Biochemist: The target is a fibronectin type-III domain of the Drosophila melanogaster cell adhesion molecule Dscam1: PPQSPHVTLSATTTDALTVKLKPHEGDTAPLHGYTLHYKPEFGEWETSEVSVDSQKHNIEGLLCGSRYQVYATGFNNIGAGEASDILNTRTKGQ

The starting antibody Fv, numbered sequentially along each chain, is: VH: QVQLVQSGAEVKKPGASVKVSCKASGYAFTLHIMHWVRQAPGQGLEWMGYIDPAIGDPSYHQNFKDRVTMTRDTSISTAYMELSRLRSDDTAVYYCARMGSSSRGNRGFDIWGQGTTVTVSS VL: DIVMSQSPSSLSASVGDRVTITCKSSQSLYDSGKGRNLLAWYQQKPGKSPKLLIYWASNLESGVPDRFSGSGSGTDFTLTISSLQPEDFATYYCQQRYSSYTFGQGTKLEIK

Predicted complex (target, then binder):
Amino acid sequence: PPQSPHVTLSATTTDALTVKLKPHEGDTAPLHGYTLHYKPEFGEWETSEVSVDSQKHNIEGLLCGSRYQVYATGFNNIGAGEASDILNTRTKGQ
Amino acid sequence: QVQLVQSGAEVKKPGASVKVSCKASGYAFTLHIMHWVRQAPGQGLEWMGYIDPAIGDPSYHQNFKDRVTMTRDTSISTAYMELSRLRSDDTAVYYCARMGSSSRGNRGFDIWGQGTTVTVSS
Amino acid sequence: DIVMSQSPSSLSASVGDRVTITCKSSQSLYDSGKGRNLLAWYQQKPGKSPKLLIYWASNLESGVPDRFSGSGSGTDFTLTISSLQPEDFATYYCQQRYSSYTFGQGTKLEIK
């Protein structure tokens, strides 16, 4: 299974977060995709499937001026890997 | 085959606890949020809470938060729901249900366990 | 919690009939950020687990026959079965996924 991928913030808007996803350097098999997990500070987890072809992902439809936790897991033909570190960030205010 | 297989039926006395297991197979366990839903005899469906199995983060409905604990063991792809201080009105079938996902987010509970009957009687 | 009210509580119908079941929420289920209604429909046969039919109010789950359709927005939603089949006799539940994931009380569909 894959090791923890890297998730970093690329951009923010009032209603979206763009994250950059990279596989762990020690992975030997290519990833088939990622699952992003995200939630607002006082809300519930949402998941979104991300294609391996897209190393950036725009998480849309978010609450403005709000804190979010984001992390990803990768998967390949062997299985799902370990979760990334949690990215703590926020959308822009209006 | 994508499936969720739950532990067997339980008979408990009031005041006891029950721990129901839900083993996932055929998909990557940590990629989907696991929910728990119960159904009392002749009644509708009642959502209890969920756990994010990748990080072990649960969220509970207000009605259960003082008595329920949701956990998981990723090494065996298994989620658990433990309900304590059981009462007779906790008699129900307890289901685990996976949240289906897509590139556009969560869909709905696309895979359900077969259910675990818990009977609470004196 | 968002209250989900289904109508009718039960109905009898014959094979081949067109059937509609309604679901009303106490609050709007429309998520303006994502442009969708967070409502699902499930079918449950006696002694069996529920089965997802419709998500986002109108999207048909893979493997579900196209005689099932969903419509509605905001607070008012409808599940339609265009030509009832013998295997469709079951109890149907709507569910909001906006907060706390409440279900409607169910609609039992019986063979006439």
């Amino acid at each position: 299974p894959p090791q923890s991928p890297h998730v970093t913030l690329s951009a923010t808007t009032t209603d979206a977060l763009t994250v950059k996803l990279k596989p762990h350097e020690g992975d030997t098999a290519p990833l088939h995709g990622y699952t992003l997990h995200y939630k607002p500070e006082f809300g519930e987890w949402e998941t979104s499937e991300v294609s391996v072809d897209s190393q950036k992902h725009n998480i849309e439809g978010l609450l403005c001026g709000s804190r979010y936790q984001v992390y990803a897991t990768g998967f390949n033909n062997i299985g799902a890997g370990e979760a990334s570190d949690i990215l703590n960030t926020r959308t822009k205010g209006q | 085959q994508v499936q969720l297989v739950q532990s067997g039926a339980e008979v408990k006395k009031p005041g006891a606890s029950v721990k129901v297991s839900c083993k996932a197979s055929g998909y990557a366990f940590t990629l989907h949020i696991m929910h728990w839903v119960r159904q009392a005899p002749g009644q509708g469906l009642e959502w209890m809470g969920y756990i994010d199995p990748a990080i072990g983060d649960p969220s509970y409905h207000q009605n259960f938060k003082d008595r329920v604990t949701m956990t998981r063991d990723t090494s065996i792809s298994t989620a658990y729901m433990e309900l304590s201080r059981l009462r007779s009105d906790d008699t129900a079938v307890y289901y685990c249900a996976r949240m289906g996902s897509s590139s556009r987010g969560n869909r709905g509970f696309d895979i359900w366990g077969q259910g675990t009957t818990v009977t609470v009687s004196s | 919690d968002i209250v989900m009210s289904q109508s009718p509580s039960s109905l009898s119908a014959s094979v081949g009939d067109r059937v509609t079941i309604t679901c009303k929420s106490s609050q709007s289920l429309y998520d303006s950020g994502k442009g969708r209604n967070l409502l699902a429909w499930y079918q449950q046969k006696p002694g069996k687990s529920p089965k997802l039919l419709i998500y986002w109010a109108s999207n048909l789950e893979s493997g579900v026959p196209d005689r099932f359709s969903g419509s509605g927005s905001g607070t008012d939603f409808t599940l339609t079965i265009s030509s009832l089949q013998p295997e469709d006799f079951a109890t149907y539940y709507c569910q909001q996924r906006y907060s706390s994931y409440t279900f409607g009380q169910g609609t039992k569909l019986e063979i006439k």

Structural biologist: Every structure and outcome here is a prediction, with no measurement behind it.

Biochemist: Round one changes heavy Gly105 to Ala in CDR-H3. Stronger or weaker binding?

Structural biologist: The starting design, our template, has no reliable pose, so its contacts are unknown. Predicted binding is weaker. The variant cannot be placed confidently either.

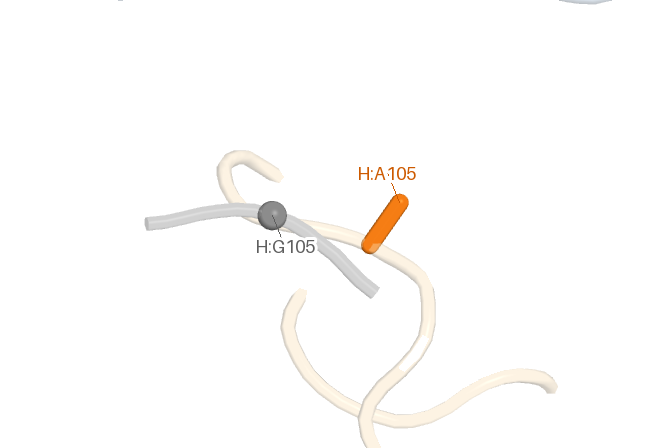
Heavy Gly105 to Ala is overlaid, old in gray and new in orange, with no target residue (otherwise blue) near enough to draw. The close-ups each come from a single predicted structure, whose polar contacts are dashed; some don't hold up in repeat predictions, and the text doesn't count them.

Biochemist: Is heavy Ser102 to Thr with Ser103 to His, in the same loop, favourable?

Structural biologist: No, it is predicted to be unfavourable. Both side chains grow, but without a dependable pose I cannot say what they meet.

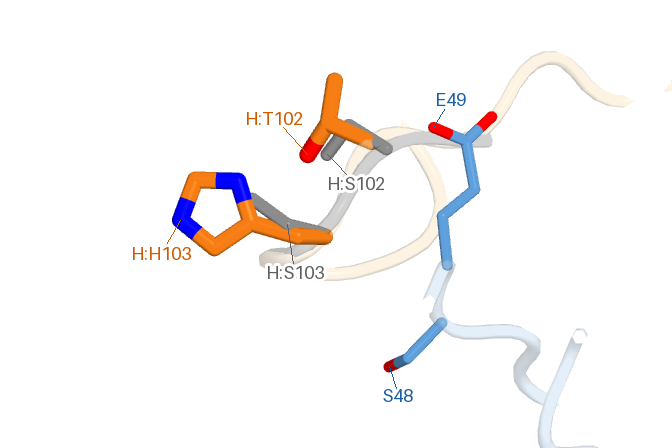
Heavy Ser102 to Thr and Ser103 to His appear with target Ser48 and Glu49.

Biochemist: After heavy Ser102 to Arg and Gly105 to Arg, does binding go down?

Structural biologist: Yes, computed binding goes down. The added positive charge leaves the placement unresolved.

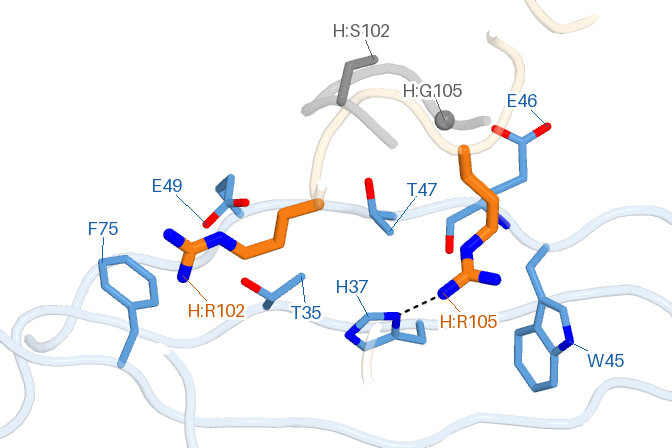
Heavy Ser102 to Arg and Gly105 to Arg are overlaid near target Trp45, Glu46, Thr47 and Glu49.

Biochemist: Would heavy Gly105 to Asn hurt?

Structural biologist: Yes, it is predicted to hurt, again with no trustworthy contacts. Since alanine also loses, the loop may need glycine's backbone freedom.

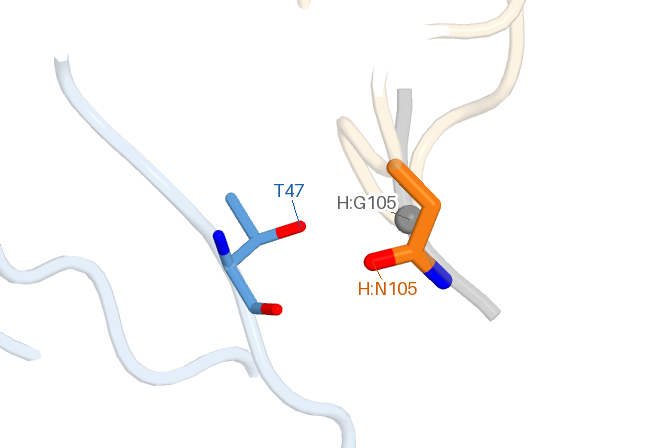
Heavy Gly105 to Asn is overlaid near target Thr47.

Biochemist: In CDR-H2, heavy Asp57 to Phe: stronger or weaker?

Structural biologist: Weaker, as modelled. An aromatic ring replaces a charge, but the pose is too uncertain to explain the loss.

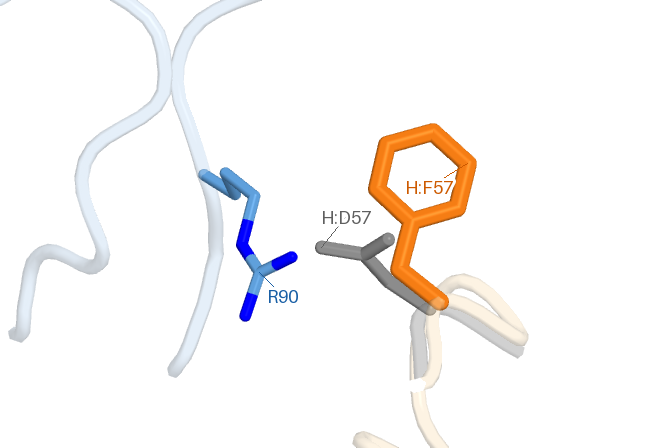
Heavy Asp57 to Phe is overlaid near target Arg90.

Biochemist: Is heavy Ser101 to Asn with Gly105 to Leu a favourable change to CDR-H3?

Structural biologist: No, the prediction is unfavourable and the pose unsettled. That fits a preference for glycine, though either substitution could be responsible.

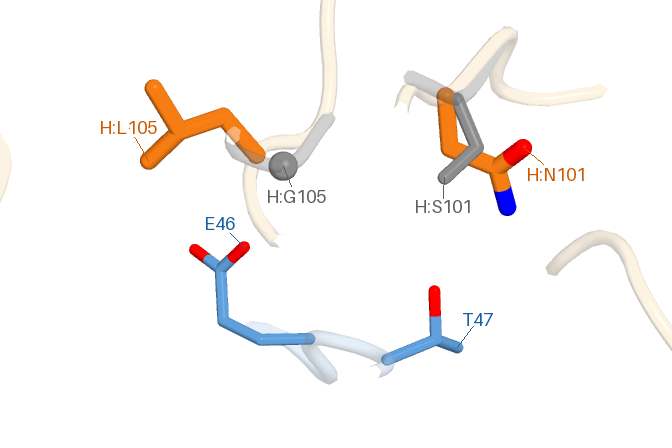
Heavy Ser101 to Asn and Gly105 to Leu are overlaid near target Glu46 and Thr47.

Biochemist: Does binding drop after heavy Ala54 to Thr in CDR-H2?

Structural biologist: Yes, it is expected to drop. Perhaps a branched side chain is too bulky here, but there are no reliable contacts to confirm it.

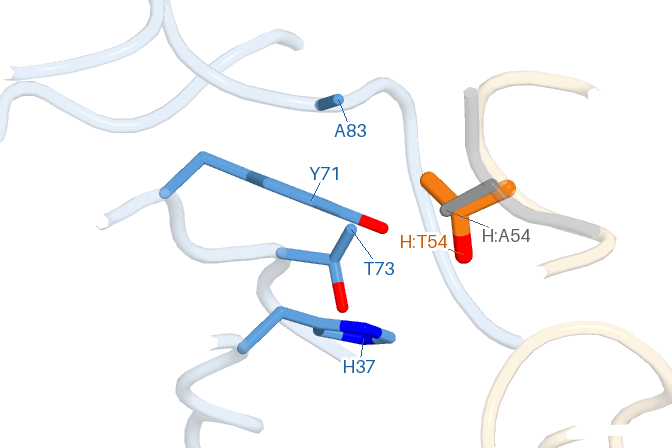
Heavy Ala54 to Thr appears with target His37, Tyr71, Thr73 and Ala83.

Biochemist: Would heavy Asn106 to Tyr, in CDR-H3, hurt?

Structural biologist: Yes, predicted binding suffers, and the doubtful placement offers no reason. The starting design remains the template.

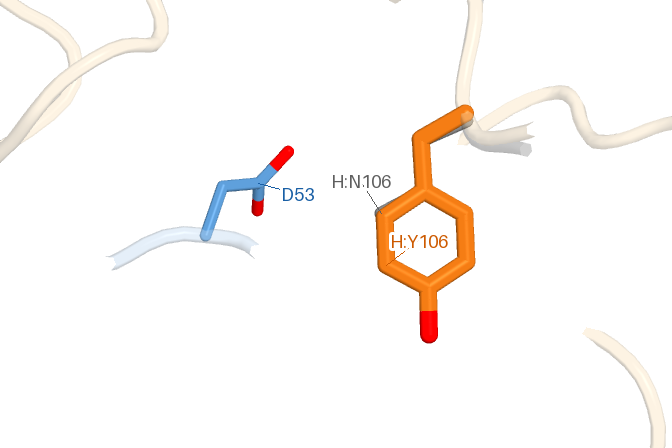
Heavy Asn106 to Tyr is overlaid near target Asp53.

Biochemist: In CDR-H1, heavy Leu31 to Gln: stronger or weaker?

Structural biologist: Leucine's contacts are unknown. Predicted binding is far stronger, and this becomes the template. The antibody now has a defined pose, with heavy Gln31 hydrogen-bonding to target Thr35 and resting against target Phe75 and Ala80. Glutamine probably suits this mixed surface because its methylenes can pack while its amide makes a bond that leucine's side chain cannot.

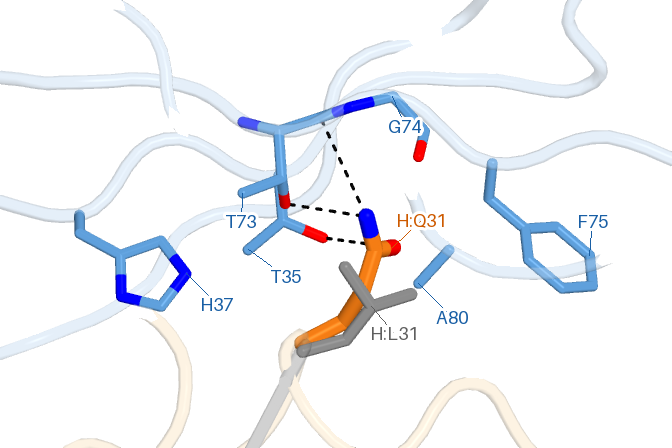
Heavy Leu31 to Gln appears with target Thr35, Phe75 and Ala80.

Biochemist: Is heavy Ala54 to Gly with Asn106 to Asp favourable?

Structural biologist: Heavy Ala54 lies against target Tyr71. Heavy Asn106 meets target Glu46 through packing and its own backbone hydrogen bond, and also bonds to the backbone of target Thr47. The pair is predicted to be favourable, and both join the template.

Heavy Gly54 only grazes target Tyr71 and Ala83, while heavy Asp106 packs against target Thr47 and bonds to its backbone and hydroxyl. Heavy Asp52 gains packing with target His37 and Tyr71, and target Glu44 trades its contacts with light Tyr101 for a hydrogen bond to heavy Tyr50. The carboxylate may hold threonine better, or glycine may let CDR-H2 settle closer; neither substitution is isolated.

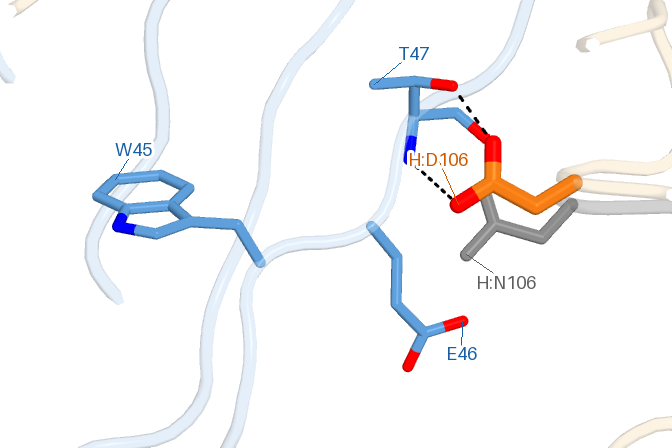
Heavy Asn106 to Asp appears with target Trp45, Glu46 and Thr47.

Biochemist: After light Lys34 to Arg in CDR-L1, does binding go down?

Structural biologist: That lysine forms a salt bridge with target Glu46. Computed binding goes down sharply, and the pose becomes uncertain. The charge is unchanged, so arginine's broader head may fit poorly.

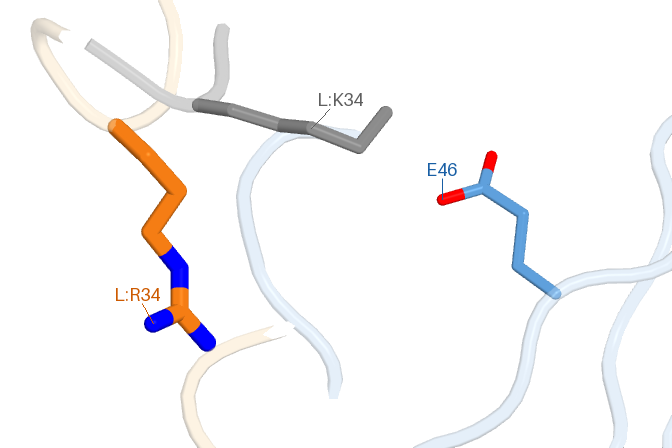
Light Lys34 to Arg is overlaid on the template's pose beside target Glu46.

Biochemist: Would heavy Ile33 to Ser, in CDR-H1, hurt?

Structural biologist: The isoleucine lies along target Trp45, Glu46 and Thr47. The substitution is predicted to hurt badly, leaving no dependable pose. Serine is probably too small and polar to cover that strand.

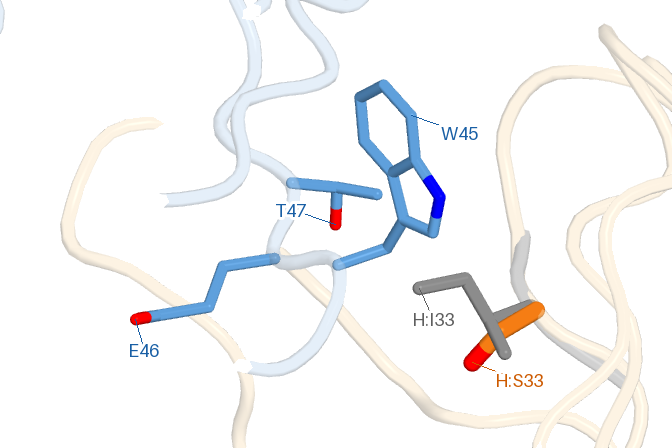
Heavy Ile33 to Ser is overlaid on the template's pose beside target Trp45, Glu46 and Thr47.

Biochemist: Heavy Gln31 to Leu with Asp106 to Tyr: stronger or weaker?

Structural biologist: The glutamine bonds to target Thr35 and packs against it and Phe75; the aspartate holds target Thr47. Modelled binding is far weaker, with no secure placement. Losing both polar anchors is a plausible cause, and leucine and tyrosine each fare worse at these positions in earlier rounds.

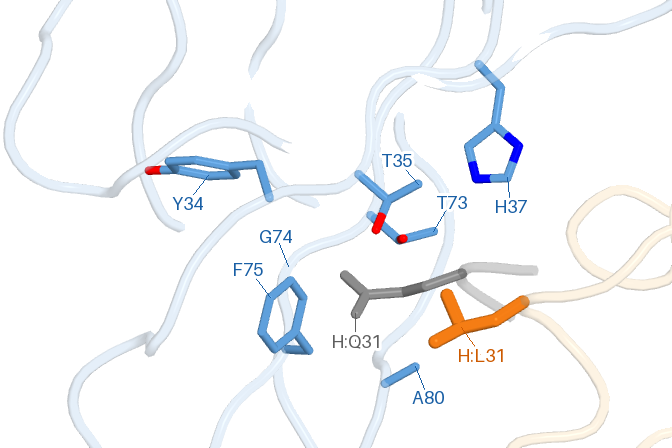
Heavy Gln31 to Leu appears with target Thr35, Thr73, Phe75 and Ala80.

Biochemist: Is heavy Asp52 to Pro, in CDR-H2, favourable?

Structural biologist: The aspartate hydrogen-bonds to target His37 and Tyr71, and packs against both and Trp45. The prediction is highly favourable, making this the template.

Proline keeps only the packing with target Trp45, which heavy Asp57 stops contacting. The backbone of heavy Thr30 switches its bond from target His37 to Thr73, where the residue also packs, and the backbone of heavy Gln31 gains a bond to target Thr35. Proline may stiffen the loop and avoid burying a charge among aromatic rings, while CDR-H1 seats better.

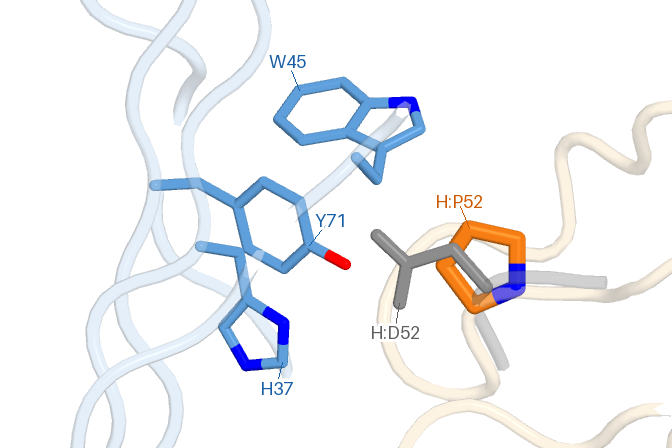
Heavy Asp52 to Pro appears with target His37, Trp45 and Tyr71.

Biochemist: Does binding fall after heavy Phe29 to Trp in CDR-H1?

Structural biologist: The phenylalanine just brushes target Ala80. Predicted binding stays about level, so the template stands. Tryptophan touches that alanine just as lightly, suggesting the larger ring has little to engage. Heavy Asp57 regains a bond to target Trp45, while heavy Gln31 loses its backbone bond to target Thr35.

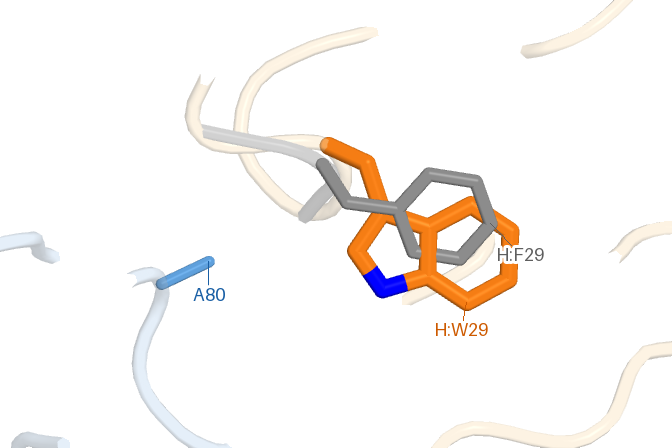
Heavy Phe29 to Trp appears with target Ala80.

Biochemist: Would heavy Tyr50 to His in CDR-H2, with light Gly33 to Met in CDR-L1, hurt?

Structural biologist: The tyrosine packs against target Glu44 and Trp45, bonding to the former's side chain and the latter's backbone. The glycine skims target Gly61. The pair is predicted to hurt, so neither is kept.

Heavy His50 retains the packing without those bonds, and light Met33 rests on target Asp15 and Gly61. Heavy Ser59 loses its bond to target Glu44, and light Lys34 its bond to the backbone of target Glu60, although heavy Thr30, Ile33 and Asp57 gain contacts. Histidine may be too short to replace tyrosine's hydroxyl, but methionine could also disturb its own loop.

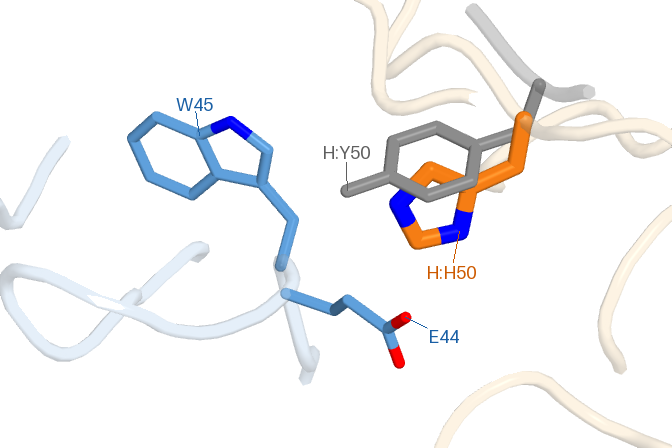
Heavy Tyr50 to His appears with target Glu44 and Trp45.

Biochemist: Which design comes out best overall?

Structural biologist: The one carrying heavy Leu31 to Gln, Asp52 to Pro, Ala54 to Gly and Asn106 to Asp. It has a confidently modelled interface and far better predicted binding than the start: VH: QVQLVQSGAEVKKPGASVKVSCKASGYAFTQHIMHWVRQAPGQGLEWMGYIPPGIGDPSYHQNFKDRVTMTRDTSISTAYMELSRLRSDDTAVYYCARMGSSSRGDRGFDIWGQGTTVTVSS VL: DIVMSQSPSSLSASVGDRVTITCKSSQSLYDSGKGRNLLAWYQQKPGKSPKLLIYWASNLESGVPDRFSGSGSGTDFTLTISSLQPEDFATYYCQQRYSSYTFGQGTKLEIK

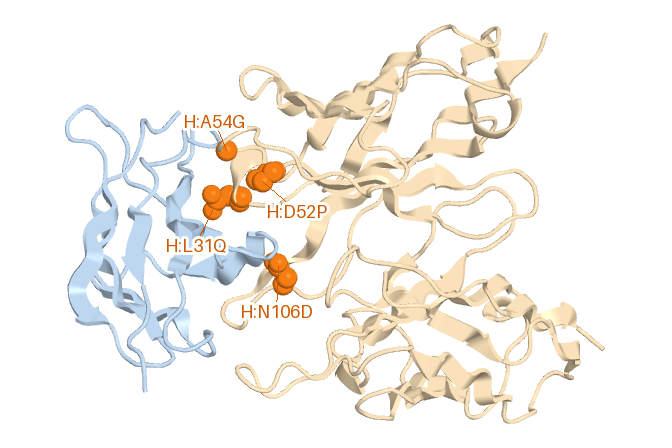
The final complex shows the target in pale blue and the antibody in pale orange, with substituted side chains as orange spheres.

Biochemist: What does this target want from a binder?

Structural biologist: The predictions favour polar anchors around a nonpolar patch, mostly facing the target's strands. Heavy Gln31 supplies an amide for target Thr35 and Thr73, with packing against Phe75. Heavy Asp106 and Ser101 hydrogen-bond to target Thr47, and heavy Ser102 pairs backbones with target Glu49. Nonpolar heavy Ile33, Pro52 and Ile55 cover target Trp45, while the hydroxyls of heavy Tyr50 and Ser59 meet target Glu44. Light Lys34 ends up bonding to target Tyr38 and the Glu60 backbone.

They argue against leucine at heavy 31, serine at heavy 33, aspartate at heavy 52 and arginine at light 34. More tentatively, they favour keeping heavy 54 small and heavy 105 as glycine, and avoiding aromatic rings at heavy 57 and 106.